Mutating a minibinder against a Marinobacterium ankyrin repeat protein

A lone histidine stands out in the binding site of this ankyrin repeat domain-containing protein from an unclassified Marinobacterium. It shares a mostly helical surface with several glutamates and a nonpolar patch of leucine, threonine and phenylalanine.

Target sequence: MLSKLFKSNIDKLKKALLKEDLKGFREILNRVDPADLSAASTQLIEAAIHESAPDYLESLLQKLQISDTEKLLNYGLLACTTEQPIKTLRVLLREGLNRISNQQINQLSRFIVNNRESDRMALLSLVSQHGCDLNGATEAIVFAIKNEDRELMKFLIESGVRLNEQQLTEASETFQSYASRIVADKTLRDSWL

Starting minibinder, 63 residues: SEELERAKRTGLPLLERIKKAAERGSGREQRRVRNLERAFRAALRPNDVEFAKRVIEFLERQQ

Structure prediction before any mutation:
Amino acid sequence: MLSKLFKSNIDKLKKALLKEDLKGFREILNRVDPADLSAASTQLIEAAIHESAPDYLESLLQKLQISDTEKLLNYGLLACTTEQPIKTLRVLLREGLNRISNQQINQLSRFIVNNRESDRMALLSLVSQHGCDLNGATEAIVFAIKNEDRELMKFLIESGVRLNEQQLTEASETFQSYASRIVADKTLRDSWL
Amino acid sequence: SEELERAKRTGLPLLERIKKAAERGSGREQRRVRNLERAFRAALRPNDVEFAKRVIEFLERQQ
Repeated sequence: MLSKLFKSNIDKLKKALLKEDLKGFREILNRVDPADLSAASTQLIEAAIHESAPDYLESLLQKLQISDTEKLLNYGLLACTTEQPIKTLRVLLREGLNRISNQQINQLSRFIVNNRESDRMALLSLVSQHGCDLNGATEAIVFAIKNEDRELMKFLIESGVRLNEQQLTEASETFQSYASRIVADKTLRDSWL
Repeated sequence: SEELERAKRTGLPLLERIKKAAERGSGREQRRVRNLERAFRAALRPNDVEFAKRVIEFLERQQ
């Protein structure tokens, strides 16, 4: 009997999401059995991410209060597979993804630079704005140097990334000079504060 | 690497089955599968085995 009711309420949540009925979604969410919600949480959260539905995602995360940063990282990676990741990634960062470790920042940023050529700086800016230290993005830093990507390198430096001079020697002298100039410019600007 | 080839052997047949199933599904299902296909194939290019494995997990939940 409880199993039948559980499926009905979870099915109602899925239907409300697909019908774009946010008010109905929130009403059902407030009355669903917490154990049933927890059991269906991955399914519901991933559905909201796949649909690029930030308001539904926010409601779910506020109700569930997920503290497991590995689960949150997986949701962040999934968001970055979608066509419009900014709004759902922002919700994830606001609701706990910002607490990931340096190793987890490296995983997220690696995927972003390798797979999001057109919007990777916007996504990394969002991550940084929520308090993630991009010095943890070790592989994204290597990517910028190996590809001699001036825009990405400037963005990383201006975001507070400190360069390892040994890594820079792998790039052309022209790129090394560019990177050194950006560091000097930022150091000067920071001294005015 | 051996890990990347193993991921391909697991992920490519799974992706094909899910793409076939999505052909009979809604436009939402087709978009979701297309996004995951793009992510899986993109992970293979830089040999990102760990991300390829995570995409396989996402694909398994589509069955």

All structures and outcomes here are computed, and none is measured.

At the start, the binder's second helix pairs R28 and R31 with target E51 and rests R32 and L36 against the target histidine, H50. Its third helix lays F51 and F58 on target L77, L78 and F111, while R54 and R61 form salt bridges to target E70 and E46, respectively. Each mutant is made from, and compared with, the best design so far, called the template.

1. Modeling suggests that, upon F58W, the binder keeps about the same affinity for the target. In the third helix, the phenylalanine touches target L78, and the larger tryptophan also covers L77 and T81. Elsewhere, binder R61 reaches target T42, but R31 loses its salt bridge to target E51 and P46 leaves target N114. Gains and losses may cancel, and the template is unchanged.

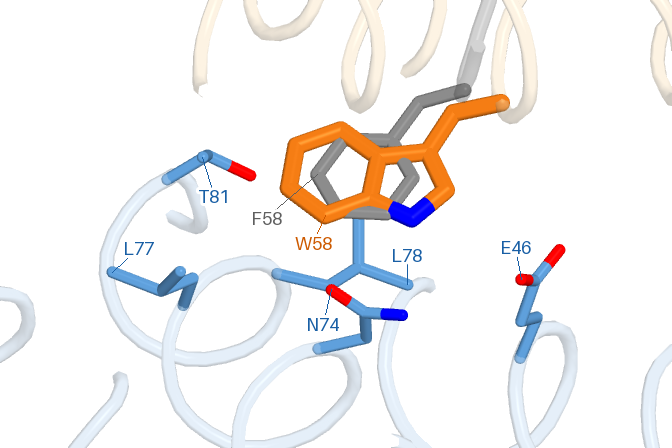
F58W beside target L77, L78 and T81, with the old side chain gray, the new one orange and target residues blue. Each close-up shows one of several predicted models, with close polar atoms joined by dashes; only those that persist from model to model count as bonds in the text.

2. With R34D and L36N in place, predicted binding falls steeply. Both lie in the second helix, where R34 only grazes target E83 and L36 leans on target H50. The mutant cannot be placed reliably, so its contacts are unknown. Aspartate may repel E83, and asparagine offers less nonpolar surface than leucine, but the two effects cannot be separated.

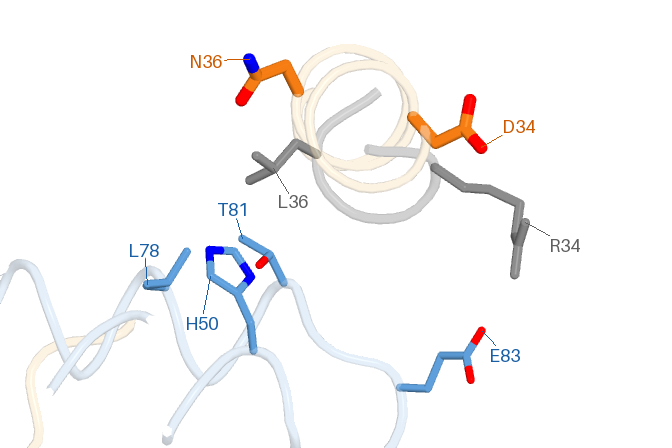
R34D and L36N overlaid on the template's pose, near target H50, L78, T81 and E83.

3. Computed binding to the target, given R61S, drops sharply. Near the end of the third helix, R61 lies against target E46 and pairs with its charge. Serine is short and neutral, and the mutant has no dependable binding pose. The long, positive side chain probably anchors this end of the helix.

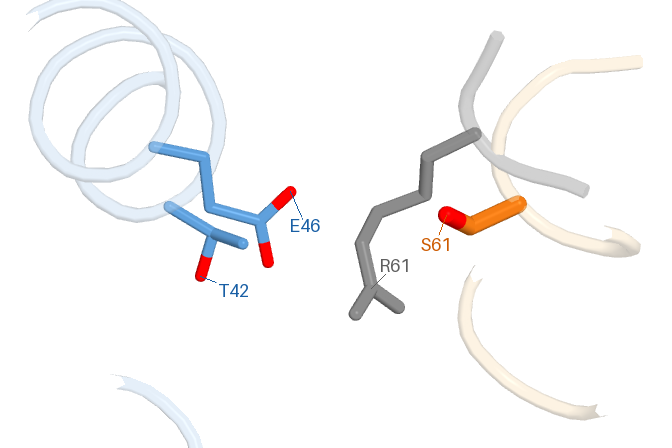
R61S overlaid on the template's pose, near target T42 and E46.

4. With N35Y and F51L, the binder likely ranks below the template in predicted binding. In the second helix, tyrosine settles against target T82 and E83, which N35 only brushes. In the third, leucine keeps target F111 but loses L77, which binder F58 picks up. Binder R28 also stops packing against target L18 and E51, and R31 loses its bridge to E51. Either mutation could be responsible, and neither is kept.

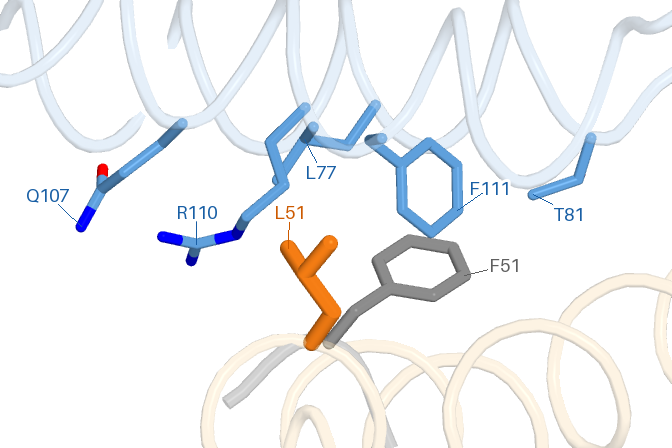
F51L among target L77, T81, Q107, R110 and F111.

5. The R54S mutation is predicted to leave the binder far less able to bind the target. From the third helix, R54 forms a salt bridge with target E70, hydrogen bonds to N74 and Q107, and lies along L77. No trustworthy pose emerges with serine. Because it removes both the charged tip and most of the nonpolar stem, this mutant cannot tell us which matters more.

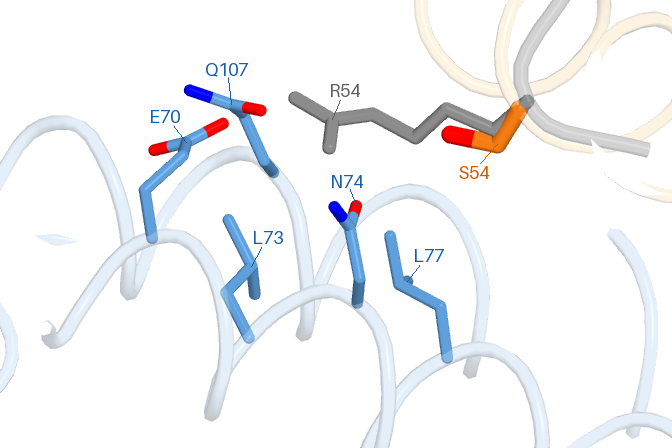
R54S overlaid on the template's pose, near target E70, N74, L77 and Q107.

6. Modeling suggests that, upon L36I, the binder loses much of its affinity. The leucine rests on target H50, whereas the isoleucine mutant's placement is uncertain. The two side chains have the same size, but isoleucine branches next to the backbone, which may disturb the second helix or its packing. The contacts alone do not explain so large a loss.

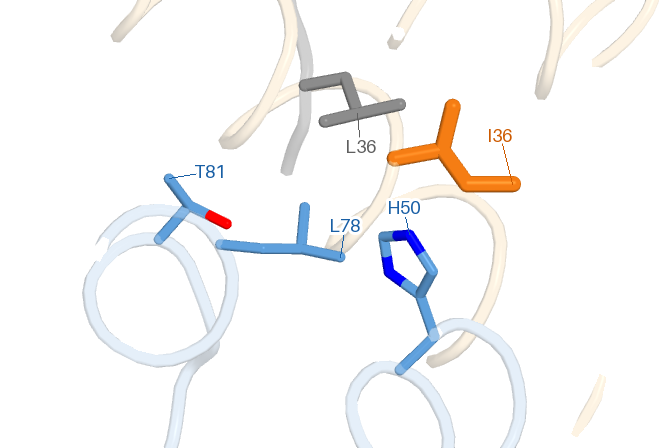
L36I near target H50, L78 and T81.

7. With R54L in place, predicted binding stays about level. Leucine gives up the salt bridge to target E70 and the hydrogen bonds, yet sits against target N74 and L77. Set beside the serine mutant, this suggests that nonpolar bulk reaching L77 supplies much of what the position needs. The template retains R54.

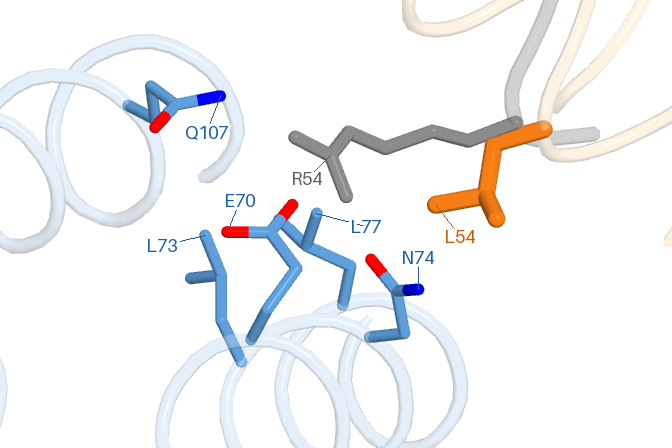
R54L beside target E70, N74, L77 and Q107.

8. Modeled binding to the target, given K53F, rises. Neither lysine nor phenylalanine makes a lasting target contact from this third-helix position. Elsewhere, binder R61 gains target T42 and Q62 hydrogen bonds to target H50, while P46 leaves target N114. The effect may be indirect, through the binder's own packing, though the contacts do not establish this. The K53F mutant becomes the template.

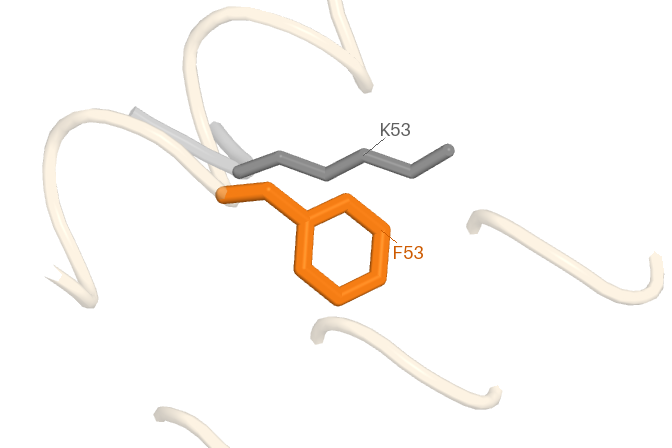
K53F, with no target residue close enough to be drawn.

9. With R54T, the binder is expected to rank below the template. Arginine's bridge to target E70 and hydrogen bond to N74 disappear, and threonine only skims N74 and L77. Unlike leucine, it seems too short to make up for the lost polar contacts through packing.

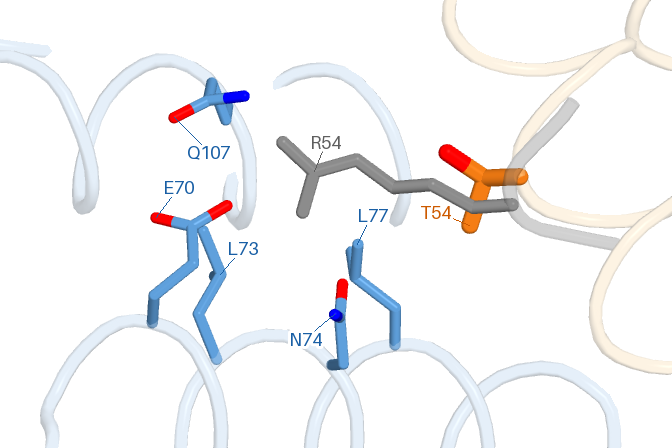
R54T beside target E70, N74, L77 and Q107.

10. The R54N mutant is predicted to be much less able to bind the target. Asparagine keeps a hydrogen bond to target N74 but loses E70 and L77, and the binder shifts. Its F58 now meets target E46 and H50, while its E50 and F51 lose target Q107. A hydrogen bond to N74 appears insufficient to hold the helix in place.

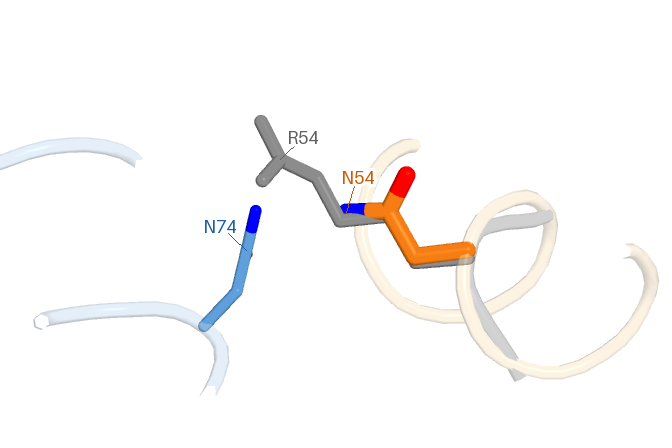
R54N beside target N74, with the old binder overlaid on the new pose.

11. Modeling suggests that, upon R31S and F51M, the binder gains affinity. In the second helix, serine hydrogen bonds to target E83, which the arginine simply lies against. Flexible, nonpolar methionine preserves the phenylalanine's contacts with target L77, Q107 and F111, though not R110. Binder L36 also gains target T81, and F58 gains target N74. Neither mutation can be credited alone, and both join K53F in the template.

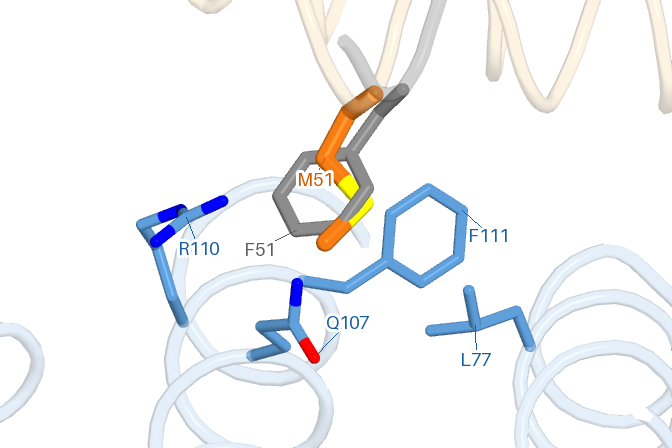
F51M among target L77, Q107, R110 and F111.

12. With F58Y in place, computed binding falls a long way. Phenylalanine lies against target N74, L77 and L78. Tyrosine hydrogen bonds to the backbone of N74 and L78 but stays packed only against L78. Binder L36 also loses target T81, and M51 loses target Q107. Accommodating a hydroxyl on this largely nonpolar patch may cost more than the hydrogen bonds return.

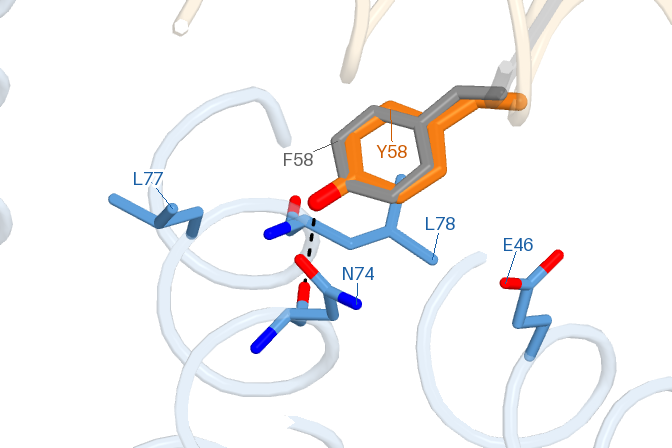
F58Y beside target E46, N74, L77 and L78.

13. Predicted binding, given F58W on the present template, rises. Tryptophan keeps target N74, L77 and L78 and adds T81, plausibly burying more of the patch. Binder N35, A39 and A42 gain target T81, F111 and N114, respectively, although L36 leaves target H50 and T81, and E50 loses a salt bridge to target R110. The same mutation is neutral in the starting design, so its value seems to depend on the intervening changes. It joins the template.

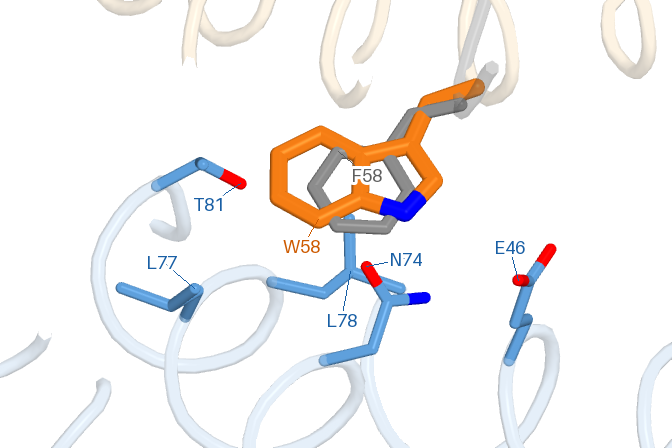
F58W beside target N74, L77, L78 and T81.

14. With N35R, the binder likely ranks below the template in modeled affinity. Asparagine sits against target T81, whereas the longer arginine reaches T82 and hydrogen bonds to the backbone of H50. Despite some gains elsewhere, binder R32 loses its bridge to target E51, and A39 and A42 lose target F111 and N114. Arginine may unsettle the second helix, and N35 stays.

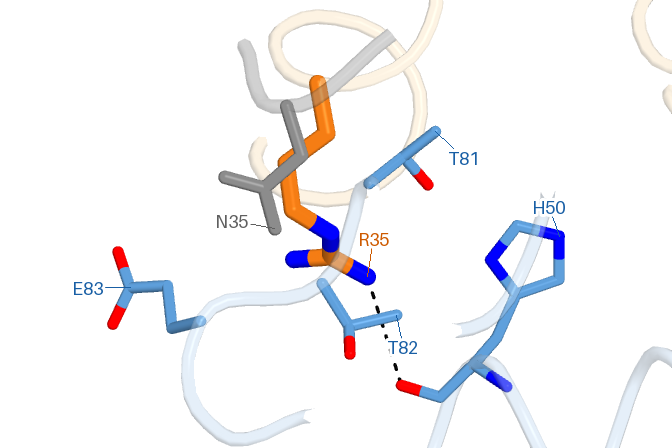
N35R near target H50, T81, T82 and E83.

15. The M51D mutation is expected to leave the binder less able to bind the target. Aspartate forms a salt bridge with target R110 and still touches F111, but loses methionine's contact with L77. Binder A39 also parts from target F111, and A42 from target N114 and N115. The new charge pair apparently does not repay the lost packing, so M51 stays.

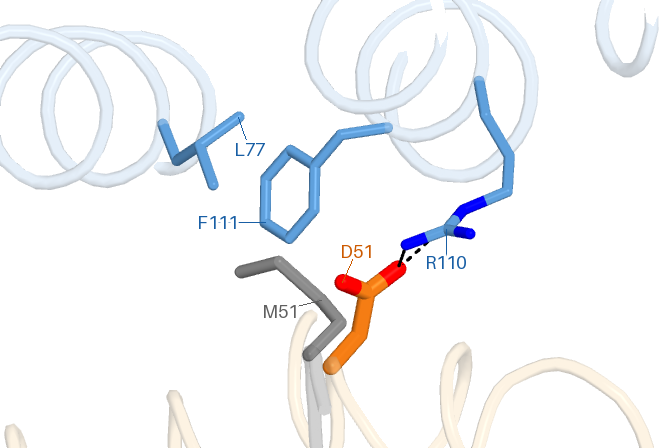
M51D among target L77, R110 and F111.

The best design is mutant 13, which carries R31S, F51M, K53F and F58W. It is predicted to bind far better than the starting design, and its interface is modeled with confidence.

Final sequence: SEELERAKRTGLPLLERIKKAAERGSGREQSRVRNLERAFRAALRPNDVEMAFRVIEWLERQQ

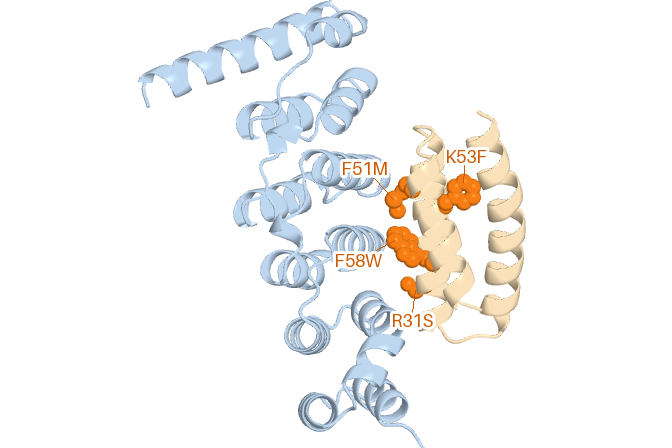
The final complex, with the target pale blue, the binder pale orange and side chains that differ from the start as orange spheres.

Against this target, the predictions favor a third helix that covers the patch around target L77 with nonpolar side chains. Binder position 58 suits phenylalanine or, in the final setting, tryptophan, but not tyrosine. Position 51 suits methionine or phenylalanine, which span target L77 and F111, more than aspartate. Position 54 calls for enough reach to lie on L77, as arginine and leucine do, while serine, threonine and asparagine fare worse. Arginine at 61 is favored for pairing with target E46, and phenylalanine at 53 helps without steady target contact.

On the second helix, the best model pairs binder R28 and R32 with target E51, and the predictions favor keeping leucine over isoleucine at 36 and asparagine over arginine at 35. Above all, they discourage giving up packing on target L77 in exchange for a new hydrogen bond or salt bridge.